Substitutions in a minibinder against a Rhodospirillales nitrogenase-associated protein

A histidine on a loop was the only aromatic residue at the binding site of this nitrogenase-associated protein from Rhodospirillales. The surrounding surface mixed acidic, small polar and aliphatic side chains.

Target sequence: MVEVIFYAKPGCKGNARQLQVLQASGHRVVVRDLLSEPWTAERLHGFFGERKVVDWFNRSAVRIKSGEIVPEHLSAEAAMTLLLDDPALIRRPLMEAAGERRAGWEPEEIARWIGLGSEMSPGKEGCAAAAGNKRSAASP

Starting binder sequence: MARFTEKELERFLRALKRDLRKIRRARRRGKKVNPRAEITLKQLYYRKLRELRRVRRRRRRRQ

Predicted starting complex, target first:
């Protein structure tokens, strides 16, 4: 029903599934590469809103799991500097739709915001086709 | 690889120093903090400092 600008990491399986859910819900999705986007501090901060600094980060990032980066010890300014220096640390996905910007995949919130349809593809043609036949869907 | 203004770089450098002090204080108080966290913030600090110096040099050359 709406246009969604979806900022994601190329090759991320989780982001690919999220994209499919949005498309199956009837949204027009424009995909952008989060890692190469020319972010400014202002643009990026707009996706986080009132969230705590710790919630700006991709918890799966190696530098965070190893304890190299400790988000709880960071001021907002230092956190933003880190995120702009290493976009892989940014919480994914970032979405822009209906005049709002949001970060993270929270299905209940997204359903209230723009809707998630009930006409999901049930199909896993059994063959685990999603795993074995990416070439038909891959665009690179 | 966003670019920052001179004022933004100065602000970030001050914030990085404060965060480095907080990490050092947490370690003295016995909290478990990965030592690489301090090293990483120091490396970021010096990278941004070099960027600030380049911005300042380019401005001076145009006068």
């Amino acid at each position: 029903m709406v246009e969604v600008i979806f900022y994601a990491k190329p090759g991320c399986k989780g982001n690919a599934r999220q994209l499919q859910v949005l498309q199956a819900s009837g949204h027009r999705v424009v995909v952008r590469d989060l890692l190469s986007e020319p972010w400014t501090a202002e643009r990026l901060h707009g996706f986080f809103g009132e969230r705590k600094v710790v919630d700006w980060f991709n918890r799966s990032a190696v530098r965070i799991k190893s304890g190299e980066i400790v988000p709880e010890h960071l001021s907002a300014e230092a956190a933003m500097t880190l995120l702009l220096d290493d976009p892989a640390l940014i919480r994914r996905p970032l979405m822009e739709a209906a005049g709002e910007r949001r970060a993270g995949w929270e299905p209940e919130e997204i359903a209230r915001w723009i809707g998630l349809g009930s006409e999901m593809s049930p199909g896993k043609e059994g063959c685990a086709a999603a795993a074995g036949n990416k070439r038909s869907a891959a665009s690179p | 690889m966003a670019r920052f203004t001179e004022k933004e770089l100065e602000r970030f450098l001050r914030a990085l120093k404060r965060d480095l002090r907080k990490i050092r204080r947490a370690r003295r108080r016995g909290k478990k903090v990965n030592p690489r966290a301090e090293i990483t913030l120091k490396q970021l600090y010096y990278r941004k400092l070099r960027e600030l110096r380049r911005v300042r040099r380019r401005r001076r050359r145009r006068q």

The 63-residue binder had two helices. Helix 1 lay against target Ser75, Glu77 and Ala78, while helix 2 ran from target Glu68 to Asp85. Nothing was measured experimentally; all structures and binding effects were computational predictions.

Each candidate was made from, and compared with, the best design so far, called the template. Substitutions were carried forward only where stated. Residues belong to the binder unless marked as the target's.

Candidate 1. Phe12→Trp, Asp19→Glu and Leu44→Phe were predicted to diminish binding greatly. In the template, Phe12 rested on target Thr81, Asp19 hydrogen-bonded to target Ser75, and Leu44 fitted against target Thr81, Leu82 and Asp85. All three side chains grew, which may have crowded the interface, but the candidate could not be placed reliably.

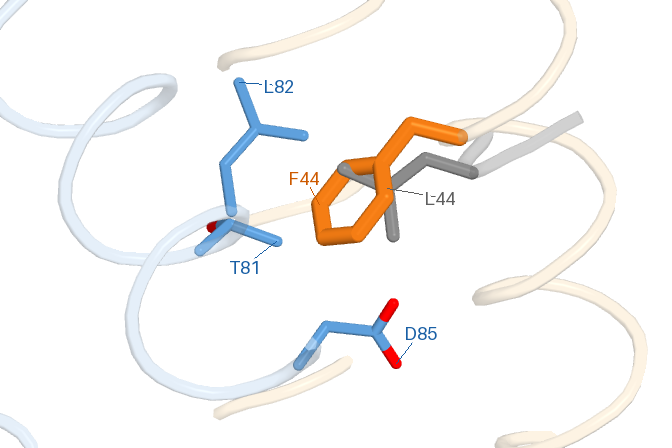
Leu44→Phe beside target Thr81, Leu82 and Asp85, with the old side chain gray, the new one orange and target residues blue. Each close-up shows one of several predicted models, with close polar atoms joined by dashes; the text counts only contacts that most of the models share.

Candidate 2. With Met1→Gln, Ala15→His and Leu16→Lys, predicted affinity fell sharply. Met1 had no lasting contact, but on helix 1 Ala15 had touched target Glu77 and Leu16 had covered target Ala78. No dependable complex emerged; a ring and a charge plausibly suited these close, nonpolar positions poorly.

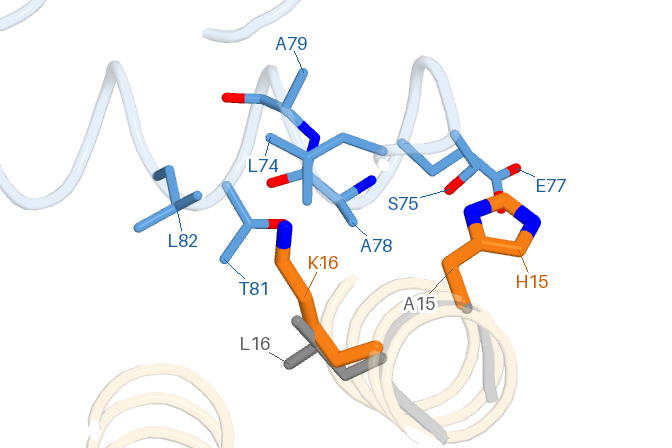
Leu16→Lys and Ala15→His overlaid on the template's pose, near target Glu77 and Ala78.

Candidate 3. The design carrying Asp19→Arg and Thr40→Val was predicted to bind much worse. Asp19 had hydrogen-bonded to target Ser75, and Thr40 on helix 2 to target Glu68. Arginine's side chain cannot replace aspartate as an acceptor, and valine lacks threonine's hydroxyl, so both links were probably lost, although the new arrangement was uncertain.

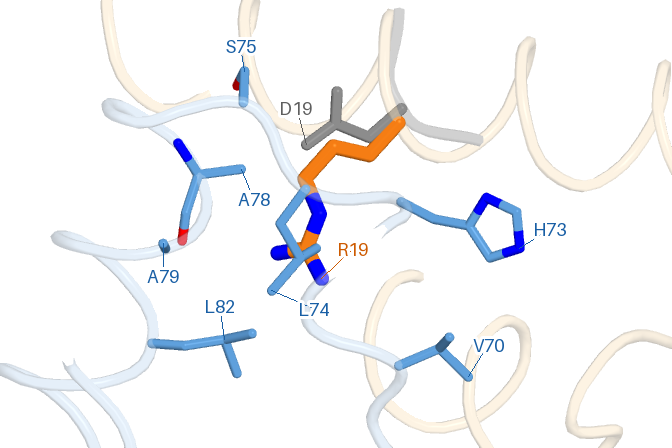
Asp19→Arg overlaid on the template's pose, near target Leu74, Ser75 and Ala78.

Candidate 4. Ala26→Leu, Asn34→Tyr and Lys48→Ile weakened the modelled interaction. Ala26 had made no steady contact, while Asn34, in the loop between the helices, had lain against target Gly67. Isoleucine could not keep the salt bridge from Lys48 to target Asp85, but without a trustworthy pose the cause stayed open.

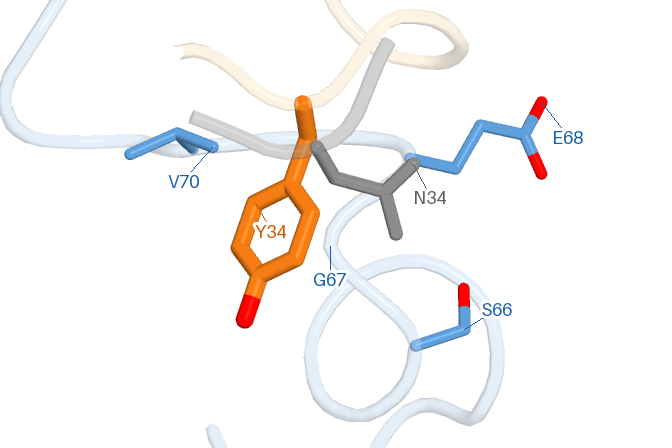
Asn34→Tyr beside target Ser66, Gly67 and Glu68.

Candidate 5. Asp19→Thr with Arg36→Val was predicted to be damaging. Threonine is uncharged and may have fallen short of target Ser75, while valine removed a positive side chain that had rested on target Glu68. Both explanations were inferences, since the binder found no clear position.

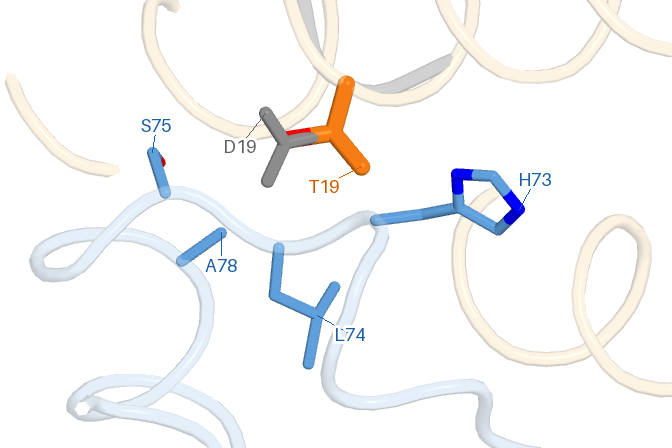
Asp19→Thr superposed on the template's pose, near target Leu74 and Ser75.

Candidate 6. Predicted affinity fell with Phe4→Val, Lys22→Asn and Ala26→Gly. Only Phe4, in the N-terminal loop, had made a steady contact, with target Leu84. The candidate's placement was unresolved. Asparagine and glycine both favor helices less than the residues they replaced, so helix 1 may have loosened.

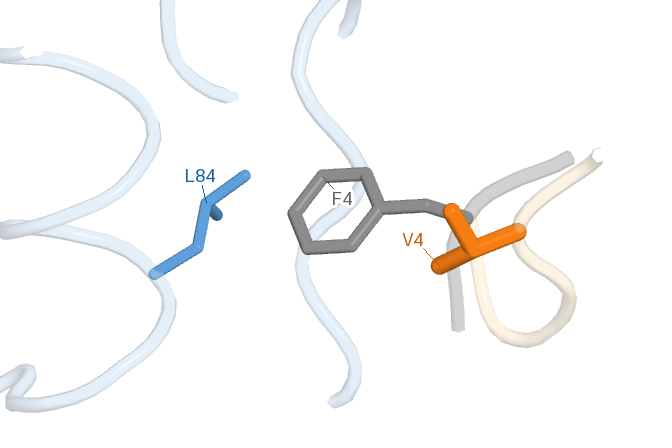
Phe4→Val superposed on the template's pose, near target Leu84.

Candidate 7. Ala26→Phe and Leu44→Ile gave a design predicted to bind worse. No reliable complex was obtained. Isoleucine branches closer to the backbone than leucine and may have fitted target Thr81 and Leu82 less well, though the new ring at position 26 could also have been responsible.

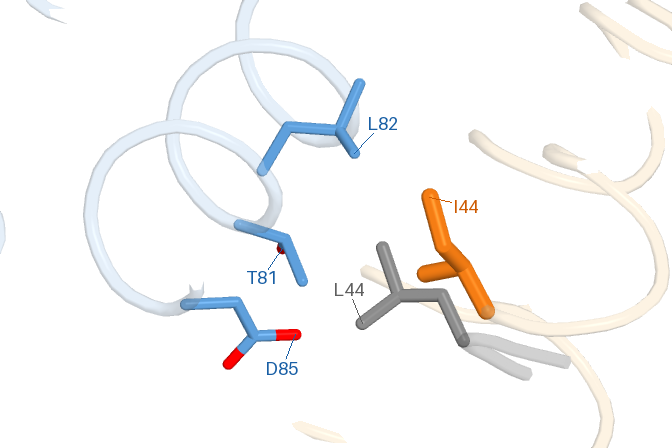
Leu44→Ile beside target Thr81, Leu82 and Asp85.

Candidate 8. Phe4→Leu, Phe12→Tyr and Ala26→Met were predicted to boost binding greatly. Met26 reached target His73, which alanine had not, and Lys22 also settled against that histidine. Tyr12 lay on target Glu77, whereas Phe12 had met target Thr81. Position 4 lost its contact with target Leu84, as did Leu44 with target Asp85. Flexible methionine packs well against rings, and tyrosine may have suited the polar surroundings, but neither was tested alone. This candidate became the template.

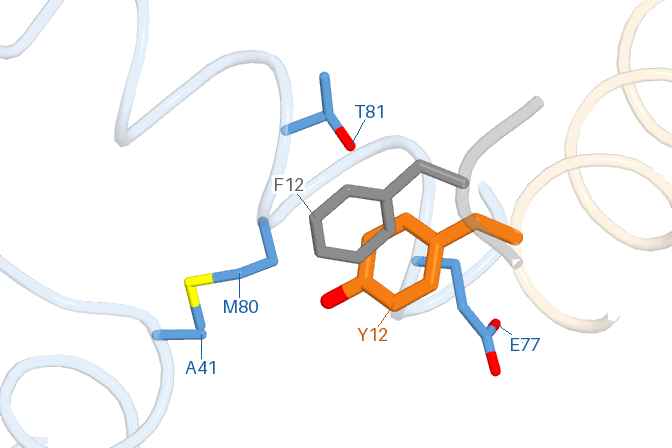
Phe12→Tyr among target Ala41, Glu77, Met80 and Thr81.

Candidate 9. After Arg36→Asn and Ala37→Lys, the modelled interaction became much weaker. Both original residues, early in helix 2, had touched target Glu68. Moving the positive charge along by one position gave no convincing pose, perhaps because lysine needed more room than alanine had occupied.

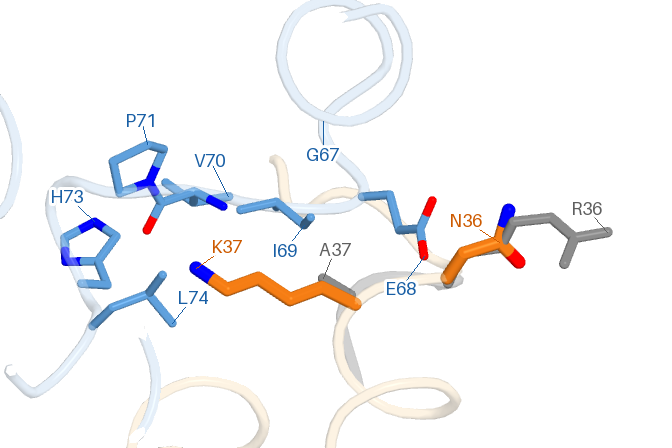
Arg36→Asn and Ala37→Lys laid onto the template's pose, near target Glu68, Val70 and Leu74.

Candidate 10. With Leu9→Lys and Gln43→Tyr, predicted affinity rose. Neither position 9 on helix 1 nor position 43 on helix 2 touched the target steadily, before or after, so contacts did not explain the gain. Added positive charge near an acidic site was one possibility. Both substitutions were carried into the new template.

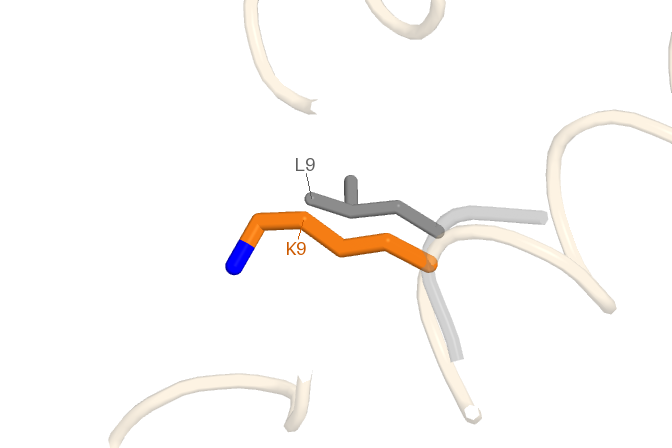
Leu9→Lys, with no target residue close enough to be drawn.

Candidate 11. Tyr12→Leu and Asn34→His were predicted to be severely damaging. Leu12 still touched target Glu77, but Arg11 stopped packing against it. His34 spread across target Ser66, Gly67 and Glu68 without the hydrogen bond that Asn34 made in the template to the Ser66 backbone. Broader contact apparently did not compensate for these losses.

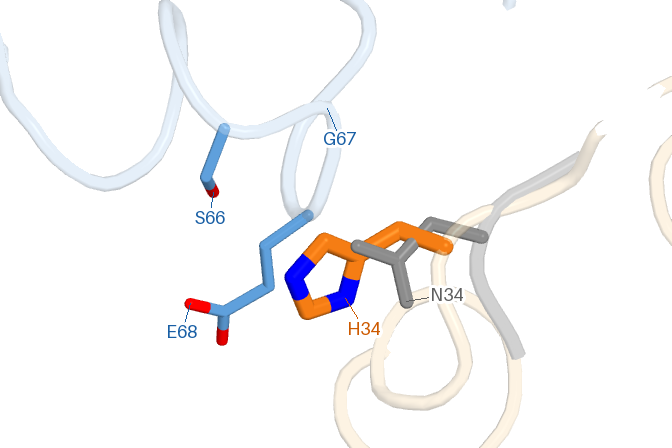
Asn34→His beside target Ser66, Gly67 and Glu68.

Candidate 12. Met1→Ser, Arg36→Lys and Lys48→Tyr lowered predicted affinity. Position 1 stayed free, and Lys36 remained on target Glu68. Lys48 had no steady partner in this template, whereas Tyr48 met target Thr81. Arg3 gained a backbone hydrogen bond to target Ala41, Tyr12 reached that same alanine, and Leu4 touched target Leu84. These added contacts left the decline unexplained.

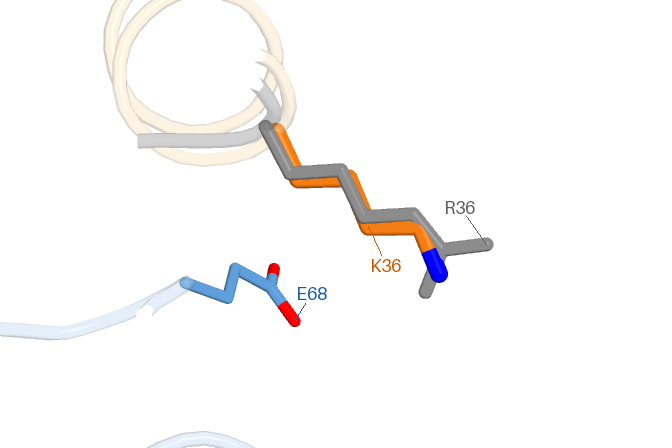
Arg36→Lys beside target Glu68.

Candidate 13. The combination of Ile23→Val, Thr40→Gly and Lys48→Tyr was predicted to bind far worse. The binder shifted to a different pose, with Val23 newly against target His73 and Tyr48 hydrogen-bonded to target Asp85. Gly40 only grazed target Glu68. Losing threonine's hydrogen bond, and placing glycine within a helix, may have unseated helix 2.

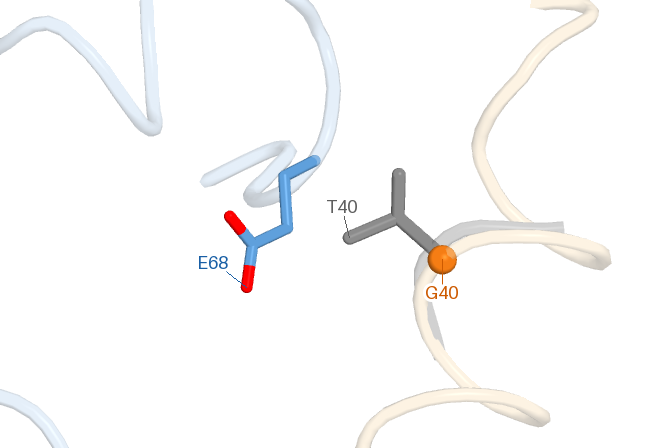
Thr40→Gly near target Glu68, with the old binder laid onto the new pose.

Candidate 14. Predicted affinity dropped steeply with Ala2→Gly and Lys48→Tyr. Position 2 lost a faint contact with target Thr40, while Tyr48 met target Thr81 and Leu44 regained target Asp85. Such small changes did not account for the loss. Every candidate with Tyr48 had fared worse, though always alongside other substitutions.

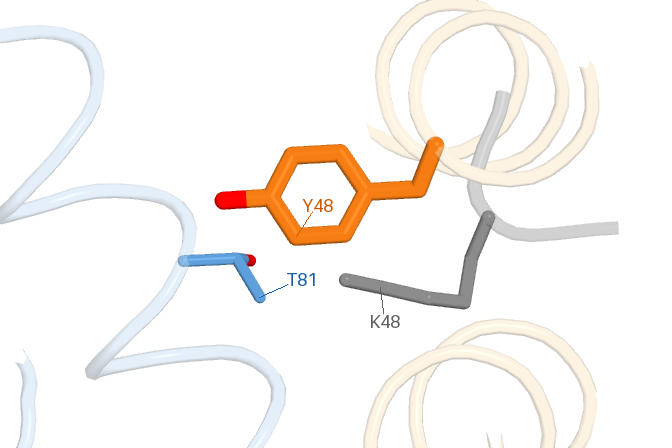
Lys48→Tyr beside target Thr81.

Candidate 15. Met1→Arg, Asn34→His and Arg36→Lys made the modelled interaction far weaker. Arg1 found no steady partner, and Lys36 kept target Glu68. As in candidate 11, His34 lacked the bond to the target Ser66 backbone, and Arg11 lost its packing against target Glu77. The repetition pointed to His34 as the likely cause.

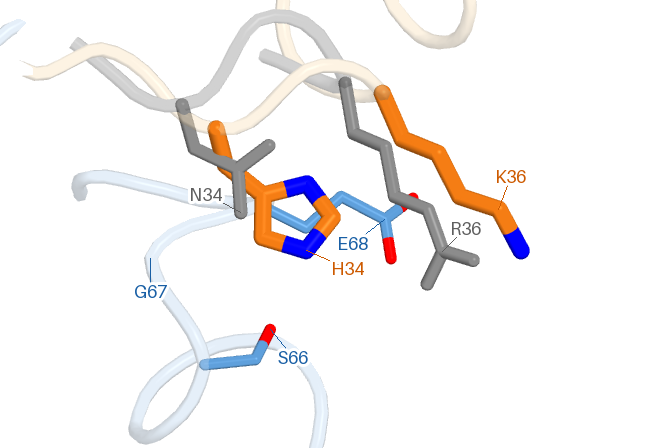
Asn34→His and Arg36→Lys beside target Ser66, Gly67 and Glu68.

Candidate 16. Together, Met26→Leu, Ala37→Arg and Arg47→Gln were predicted to diminish binding sharply. Met26 had covered target His73, Ala37 had sat against target Glu68, and Arg47 had formed a salt bridge with target Asp85. No pose was credible. Neutral glutamine could not keep that bridge, and arginine may have been too large for position 37, like lysine earlier.

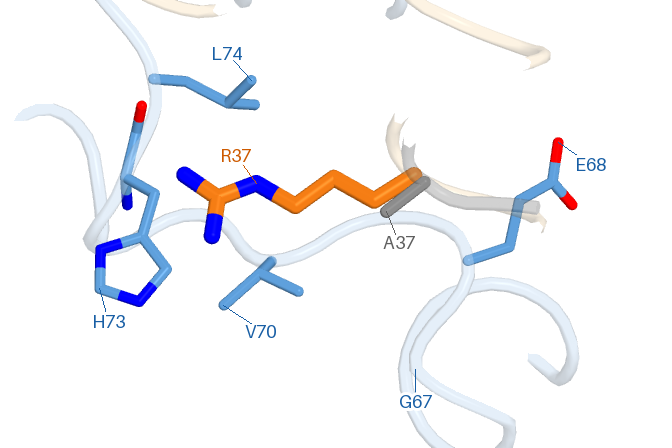
Ala37→Arg laid onto the template's pose, near target Glu68, His73 and Leu74.

Candidate 17. Arg29→Glu and Arg36→Lys were predicted to be tolerated, leaving binding about the same. Position 29 on helix 1 had no steady contact with either charge, and Lys36 lay on target Glu68 as arginine had. This suggested that Lys36 was not the main problem in candidates 12 and 15. The template was kept.

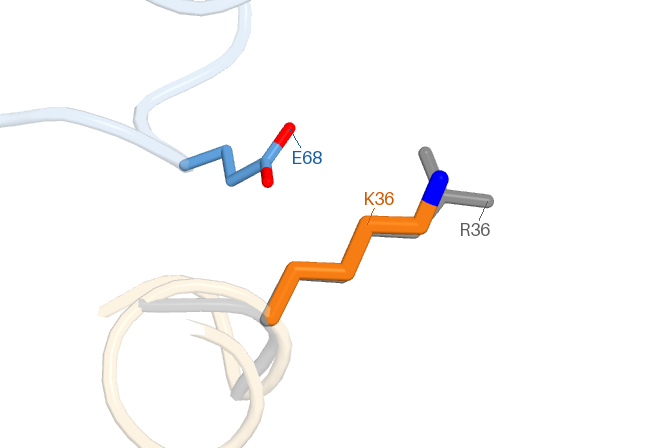
Arg36→Lys next to target Glu68.

Candidate 18. With Asp19→Asn, Lys22→Asn and Leu44→Ile, the design was predicted to bind much worse. Asp19 had hydrogen-bonded to both the backbone and side chain of target Ser75, Lys22 had only brushed target His73, and Leu44 had covered target Thr81 and Leu82. The binder lost any well-defined placement. Asparagine is a weaker acceptor than aspartate, which may have mattered, but the other two substitutions had also appeared in earlier losses.

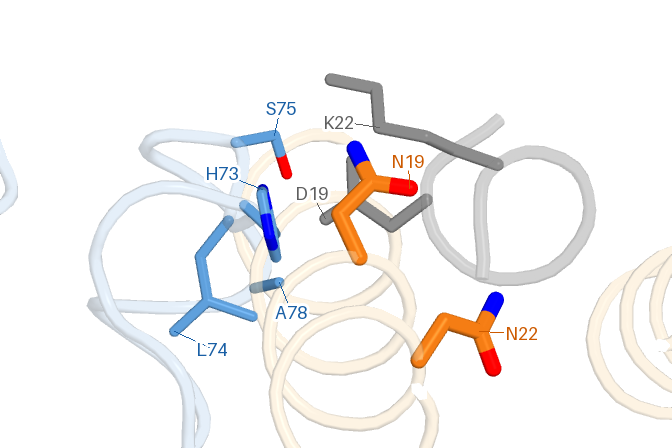
Asp19→Asn and Lys22→Asn overlaid on the template's pose, near target His73 and Ser75.

Candidate 10 was the best design overall and was predicted to bind far better than the start. It combined Phe4→Leu, Leu9→Lys, Phe12→Tyr, Ala26→Met and Gln43→Tyr, and its interface was modelled with confidence.

Final binder sequence: MARLTEKEKERYLRALKRDLRKIRRMRRRGKKVNPRAEITLKYLYYRKLRELRRVRRRRRRRQ

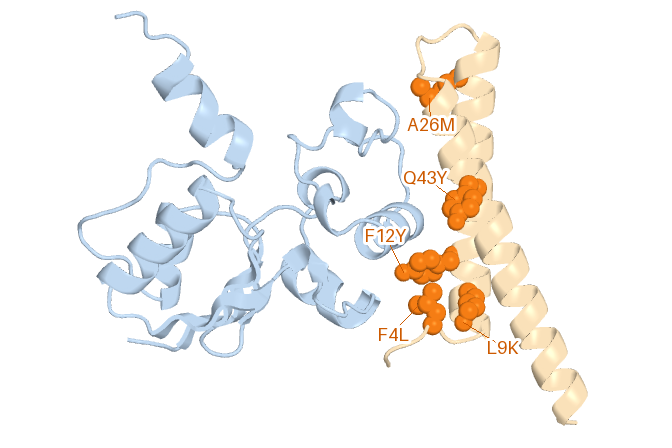
The final complex, with the target pale blue, the binder pale orange and side chains that differ from the start as orange spheres.

On helix 1, the predictions favored Asp19 as a short, charged acceptor for target Ser75; every candidate replacing it lost ground, although none changed it alone. They also favored Arg11, Tyr12 and a small Ala15 around target Glu77, nonpolar Leu16 on target Ala78, and flexible Met26 against target His73.

In the loop and helix 2, they favored the Asn34 hydrogen bond to the target Ser66 backbone, and arginine or lysine at 36, a small Ala37 and the Thr40 hydroxyl around target Glu68. Leu44 suited target Thr81 and Leu82, while Arg47 supplied a positive partner for target Asp85. The predictions disfavored combinations that put rings at 34 or 48, lengthened 37, reshaped 44, or traded established hydrogen bonds for extra packing.